Substitutions in a minibinder against an Alistipes GP-PDE domain-containing protein

Target, a GP-PDE domain-containing protein from Alistipes: MEYIAFDYTTCKRIVNALPGAMVQYLNGDLAPAAVRQDGIGGIDYRFSAYSGNPGWVKEAHVNGMVTNVWTVDTVQDMMTCIAWGMDFITTNNPETLKELLTRTFVSAN

Starting binder: QRPVPPELLRGGPPAEREVDDDGNPILYPRLSVPVDAEEPSEEEREAAARAAREALRDLPDIEIEPAGTQYAYPIRYSQ

Folding the sequences together gives this model.
């Protein structure tokens, strides 16, 4: 179970109160390195935050962070997230995501 | 895809609410669900929200929203 919030101060309060809880910041207005500096282990930004800030997924991973994205409902955007190396996708269409991942795995012969 | 069920929000946070009507910051609990697994039950979603409320008992000003029980699907498990 993960703790996600738009309020950045609340993310910091939860991390301090529950060491080891997976906390992810939602608002998308901070670079991953800044979020990590405050002890927050993850980000869960809207798709447009990542498309507007190329390299943020890599920056998060260099800082040992978990990445998630919302709300990604099309195959094209799912493929973009996969190419970025996203760890998790939040979607209304998990069936489509499953089929895409199955097709990509099979076609990687 | 069809509209998200009211009690089961698959997508992102529904209203991007930072605070509730009283100005209390809002926490949205999240379940991570393997894309090839069964969807979490209503009981599992409610248990997650209850567990979050219990864990944050010392932070009573944080409002915990059941509507924030969203699903995240891992995409790096068999690449």
């Amino acid at each position: 179970m993960e703790y996600i919030a738009f309020d950045y101060t609340t993310c910091k309060r939860i991390v301090n109160a529950l060491p080891g809880a997976m906390v992810q910041y939602l608002n998308g207005d901070l670079a991953p390195a800044a979020v990590r500096q405050d002890g927050i282990g993850g980000i869960d930004y809207r798709f447009s935050a990542y498309s507007g800030n190329p390299g943020w997924v890599k920056e998060a991973h260099v800082n040992g962070m978990v990445t998630n994205v919302w709300t990604v409902d099309t195959v094209q955007d799912m493929m973009t997230c996969i190419a970025w190396g996203m760890d998790f996708i939040t979607t209304n269409n998990p069936e489509t995501l499953k089929e895409l991942l199955t097709r990509t795995f099979v076609s990687a012969n | 895809q069809r509209p998200v069920p009211p009690e089961l929000l698959r997508g992102g946070p529904p209203a991007e609410r930072e605070v509730d009507d009283d100005g209390n910051p809002i926490l949205y609990p999240r379940l991570s669900v393997p894309v090839d697994a069964e969807e979490p039950s209503e009981e599992e979603r409610e248990a997650a929200a209850r567990a979050a409320r219990e864990a944050l008992r010392d932070l009573p000003d944080i409002e915990i929203e059941p509507a924030g029980t969203q699903y995240a699907y891992p995409i790096r498990y068999s690449q």

Every structure here was predicted, and every outcome was computed from the modelled interface rather than measured.

1. Pro13→Val/Glu18→Asp in the binder was predicted to be neutral, so the starting binder remained the parent sequence. Loop residue Pro13 had rested against target Phe6, Leu26 and Trp70, whereas valine reached only Trp70. Aspartate preserved a negative charge beside target Asp7.

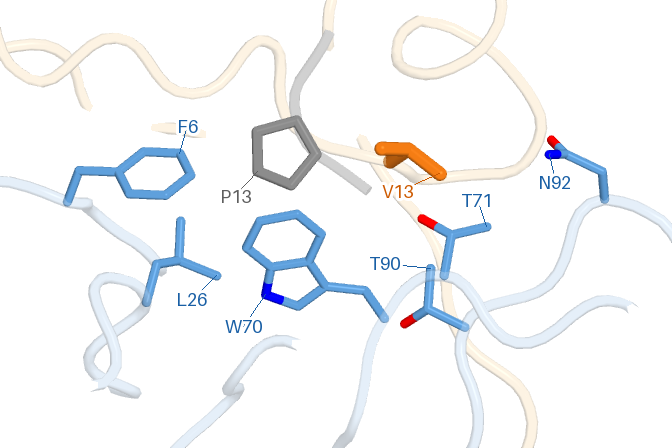
Pro13→Val near target Phe6, Leu26 and Trp70, with the old side chain gray, the new one orange and target residues blue. The close-ups each come from a single predicted structure, whose polar contacts are dashed; the text goes by what most predictions agree on, which may be fewer bonds.

2. Glu18→Lys/Pro29→Val came out ahead in the prediction and became the parent sequence. Lysine lay against target Phe6 and Asp7, removing the like-charge pairing. In the first strand, valine packed against target Met1 and Tyr3, where proline had only grazed the surface. Charge relief or a better strand residue could explain the gain, but neither was isolated.

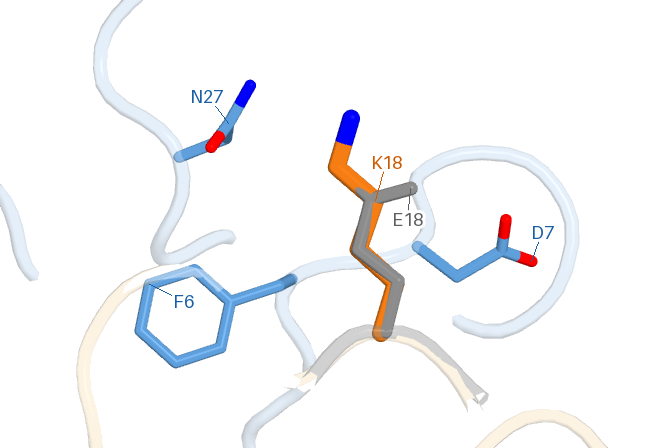
Glu18→Lys beside target Phe6 and Asp7.

3. Arg10→Glu/Lys18→Pro left the modelled interaction about the same and was dropped. Loop position 10 lost a backbone hydrogen bond to target Asn92, and proline only brushed target Phe6 and Asp7. Lysine itself therefore seemed dispensable.

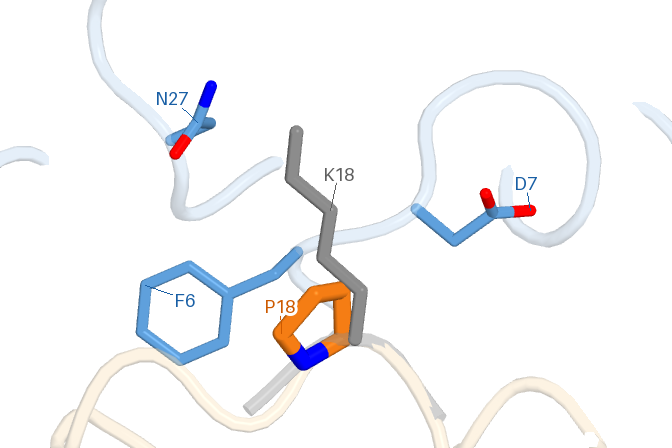
Lys18→Pro beside target Phe6 and Asp7.

4. Leu56→Met/Leu59→Glu was neutral in the prediction and was not kept. From the helix, methionine retained leucine's contacts with target Ile14 and Leu18 and added Ala17. Glutamate formed a salt bridge with target Arg13, but contacts lost by the binder's first strand may have offset these additions.

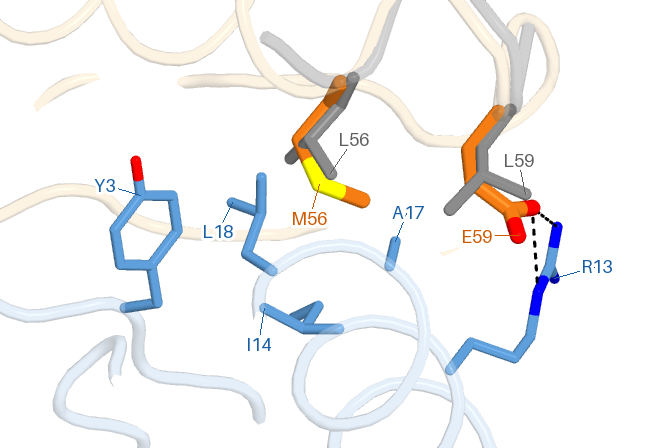
Leu56→Met/Leu59→Glu facing target Arg13, Ile14, Ala17 and Leu18.

5. With Leu27→Trp/Glu39→Ile/Ala72→Ser, the modelled interface deteriorated, and the parent sequence stood. Strand residue Leu27 had touched target Tyr3, Thr10 and Ile14; tryptophan lay against Asp7 and Thr10, perhaps too bulky for the hydrophobic site. Ile39 made no lasting contact. Ser72, in the third strand, stayed against target Phe88 and added hydrogen bonds to target Asn68 and Thr90.

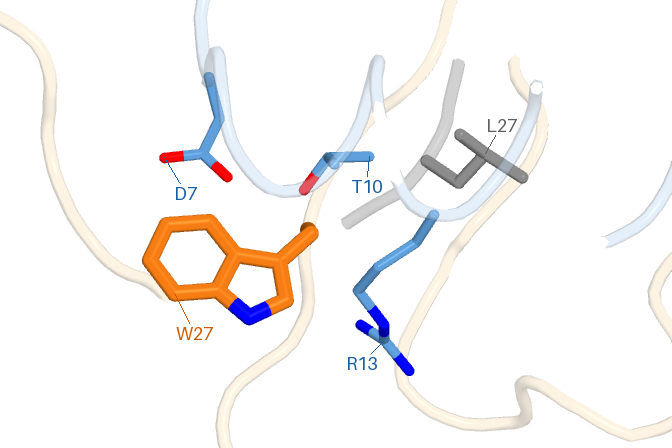
Leu27→Trp near target Asp7, Thr10 and Arg13, with the old binder overlaid on the new pose.

6. Pro13→Lys/Leu59→Arg came out level in the prediction and was set aside. Lysine gave up proline's contacts with target Phe6, Leu26 and Trp70, again suggesting that this packing mattered little. Arginine touched target Ala17 but brought positive charge close to target Arg13.

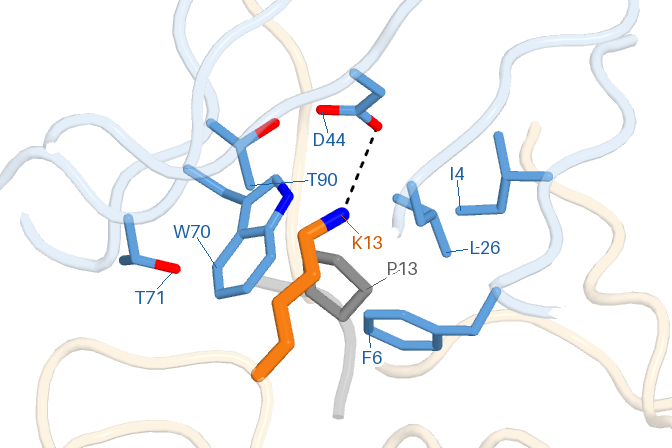
Pro13→Lys near target Phe6, Leu26 and Trp70.

7. Gln1→Asn/Glu39→Lys was predicted to be neutral and was not retained. The binder's first residue had no stable partner in either form, and loop position 39 merely skimmed target Pro94 with either charge.

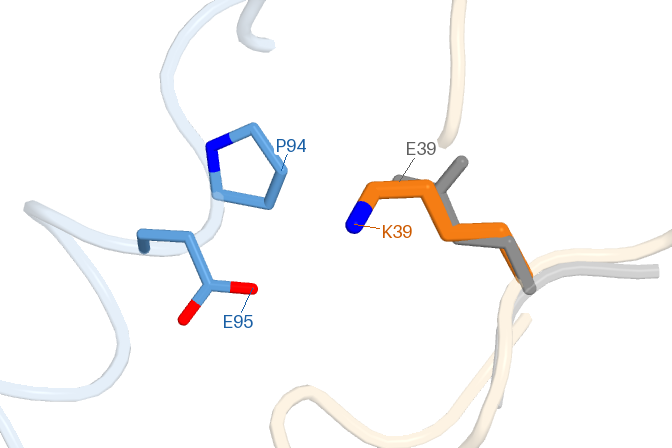
Glu39→Lys near target Pro94 and Glu95.

8. Arg2→Ala/Ile75→Leu/Arg76→Lys made no appreciable difference to the prediction, leaving the parent sequence in place. Leucine preserved isoleucine's packing against target Ile82, Met86, Ile89, Leu97 and Leu101, and the backbone hydrogen bond to target Asp87. This hydrophobic patch apparently accepted either isomer. Binder positions 2 and 76 made little or no contact.

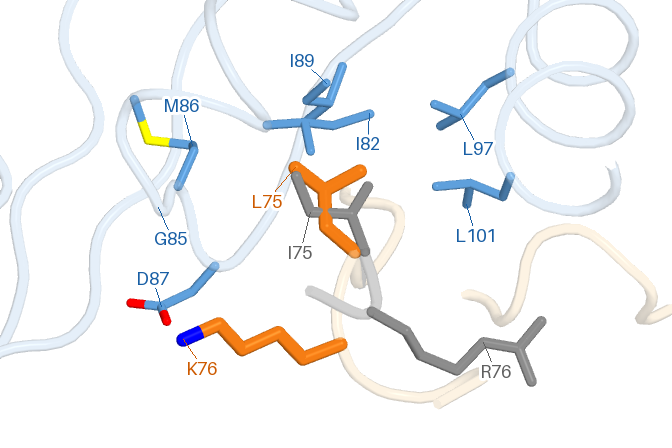
Ile75→Leu/Arg76→Lys among target Ile82, Asp87, Ile89 and Leu97.

9. With Asn24→Ile/Asp61→Gly, the modelled interaction got stronger, and this variant became the parent sequence. Position 24 had no stable contact before or after. Glycine gave up a salt bridge to target Arg13, which instead packed against binder Leu59 and hydrogen-bonded to the backbone of binder Pro60. A more flexible loop may have allowed this, although neither substitution was tested alone.

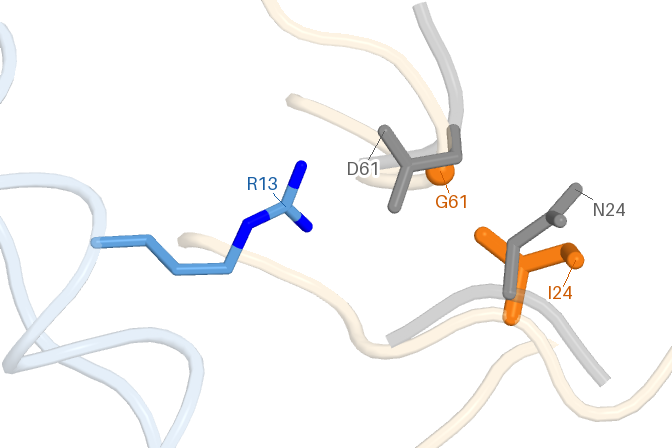
Asn24→Ile/Asp61→Gly shown with target Arg13.

10. Ala48→Gln/Gly61→Ala came out behind in the prediction and was discarded. Glutamine reached from the helix onto target Met1, which alanine had scarcely touched, while binder Leu31 lost its contact there. Ala61 gained a backbone hydrogen bond to target Arg13. Either competition for target Met1 or a stiffer loop might explain the loss.

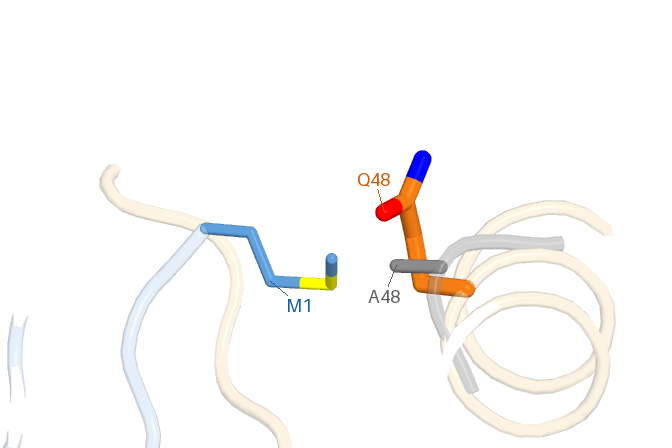
Ala48→Gln beside target Met1.

11. Pro25→Met/Ala55→Thr/Arg76→His was predicted to be strongly deleterious and was rejected. Methionine kept proline's contact with target Asp7, and threonine settled against target Leu18. In this parent's model, Arg76 had touched target Gly85 and formed a salt bridge with target Asp87; histidine did neither. Binder Gln70 also lost hydrogen bonds to target Thr71 and Asn92. These polar losses plausibly contributed, but no single substitution could be blamed.

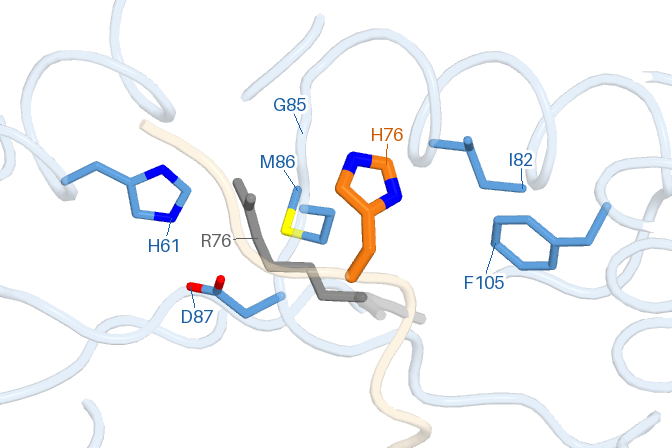
Arg76→His near target Gly85, Asp87 and Phe105.

12. Lys18→Gln/Arg30→Tyr weakened the modelled interaction and was not kept. Strand residue Arg30 had formed salt bridges with target Glu2 and Asp44 and a hydrogen bond to target Gln24. Tyrosine kept only the backbone pairing and the contact with target Ile4. Gln18 lost touch with target Asp7, but since proline had been tolerated at 18, the missing charge at 30 was the likelier cause.

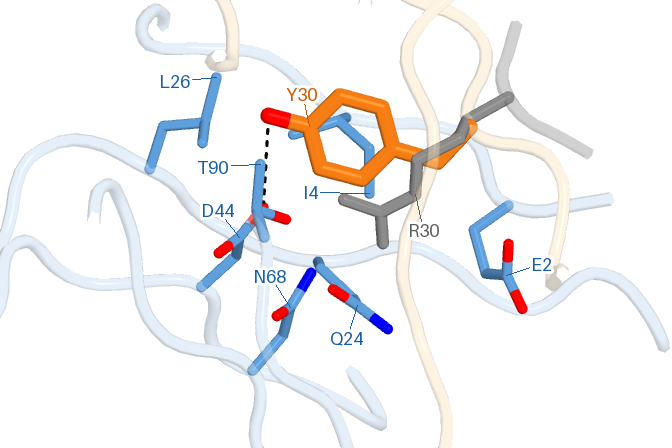
Arg30→Tyr among target Glu2, Ile4, Gln24 and Asp44.

13. Pro6→His/Pro14→Leu tied with the parent sequence in the prediction and went no further. Position 6 stayed off the interface, while loop position 14 traded a contact with target Thr71 for one with target Trp70.

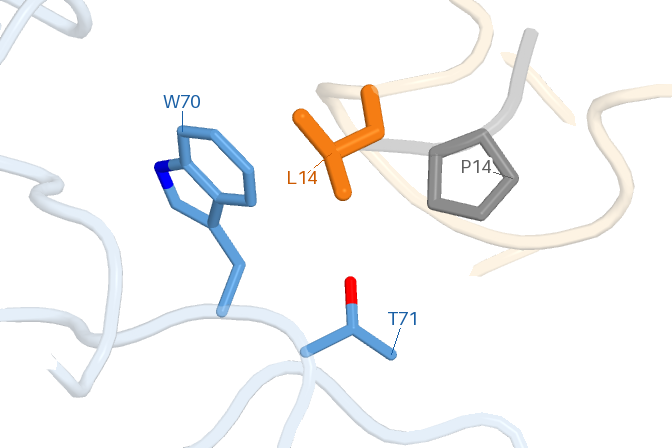
Pro14→Leu beside target Trp70 and Thr71.

14. Pro25→Val/Val35→Asp/Ala72→Ser was predicted to be deleterious and was dropped. Val25 added a contact with target Thr10. Loop residue Val35 had leaned on target Lys98 and Leu101, whereas aspartate, probably ill suited to nonpolar packing, found no stable partner. Ser72 again hydrogen-bonded to target Asn68 and Thr90. Both variants carrying it fell behind, although its own effect was never isolated.

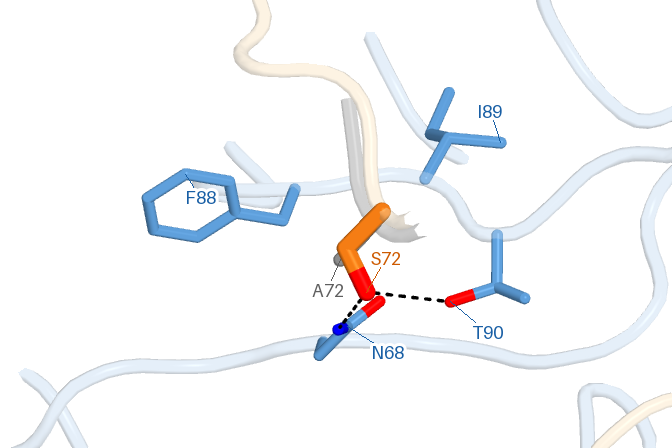
Ala72→Ser near target Asn68, Phe88 and Thr90.

15. After Arg17→Ala/Arg30→Pro, the modelled interface deteriorated, so the parent sequence was retained. Position 17 only grazed target Phe6 either way. Proline, lacking both an amide hydrogen and a charge, lost the backbone hydrogen bond to target Glu2 and the salt bridges. The binder shifted, and its Val29 lost contact with target Met1 and Tyr3, consistent with disrupted strand pairing.

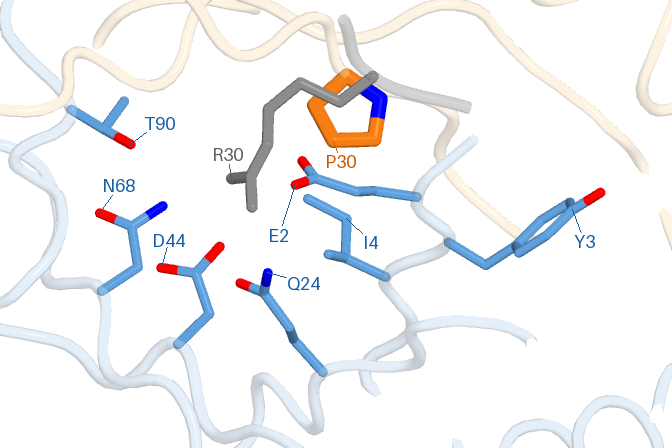
Arg30→Pro near target Glu2, Tyr3, Ile4 and Asp44.

16. Leu9→Val/Arg30→Lys was predicted to be neutral and was not adopted. Val9 hardly reached target Asn92. Lysine preserved the backbone bond to target Glu2 and the salt bridge to target Asp44, and hydrogen-bonded to target Thr90. Set beside tyrosine and proline, this suggested that position 30 needed a positive residue capable of strand pairing.

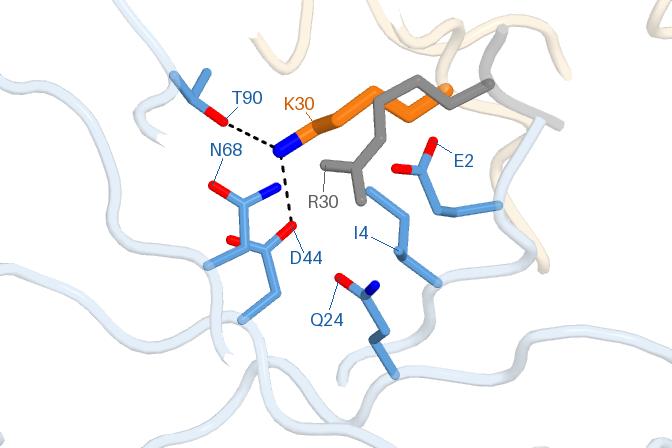
Arg30→Lys among target Glu2, Asp44 and Thr90.

17. Pro34→Ser/Val35→Trp/Glu63→Arg was predicted to be beneficial and was carried forward. Tryptophan kept valine's contacts with target Lys98 and Leu101 and extended along that helix to Pro94 and Leu97. Binder positions 34 and 63 made no lasting contact in either form, so the broader nonpolar coverage was the likeliest explanation, though not separately tested.

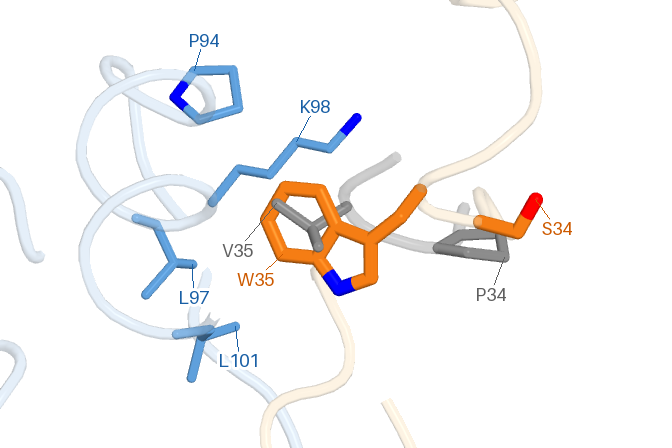
Pro34→Ser/Val35→Trp near target Pro94, Leu97, Lys98 and Leu101.

Variant 17 was the best overall, with a confidently modelled interface that came out far ahead of the start. It combined the substitutions of variants 2, 9 and 17.

Final binder: QRPVPPELLRGGPPAERKVDDDGIPILYVRLSVSWDAEEPSEEEREAAARAAREALRDLPGIRIEPAGTQYAYPIRYSQ

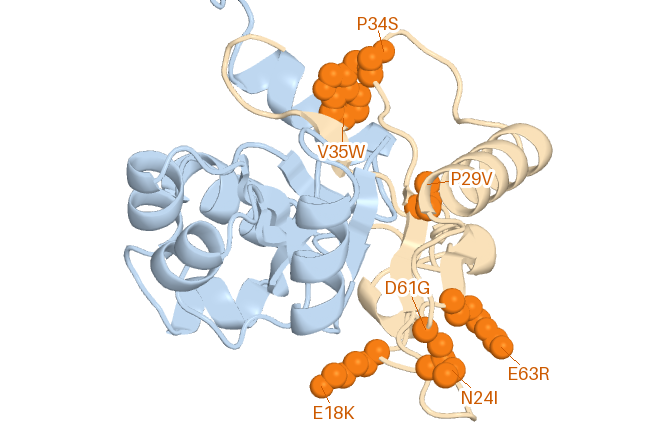
The final complex, with the target pale blue, the binder pale orange and side chains differing from the start as orange spheres.

The predictions favored a binder that paired its backbone with two target strands: binder positions 28 and 30 with target Ile4 and Glu2, and binder positions 71, 73 and 75 with target Thr91, Ile89 and the adjoining Asp87. Around that framework, they favored arginine or lysine at binder position 30, facing target Asp44, and a non-acidic residue at 18, beside target Asp7. The best design supplied nonpolar packing through Leu27, Val29 and a large aromatic at 35, while leucine or methionine served at 56 and isoleucine or leucine at 75. Glycine at 61 and a basic residue at 76 also appeared worth keeping.

Because substitutions always came in groups, the cautions remained inferences. The predictions argued against tyrosine or proline at binder position 30, tryptophan at 27, aspartate at 35 and histidine at 76, and less clearly against serine at 72 and the pairing of glutamine at 48 with alanine at 61.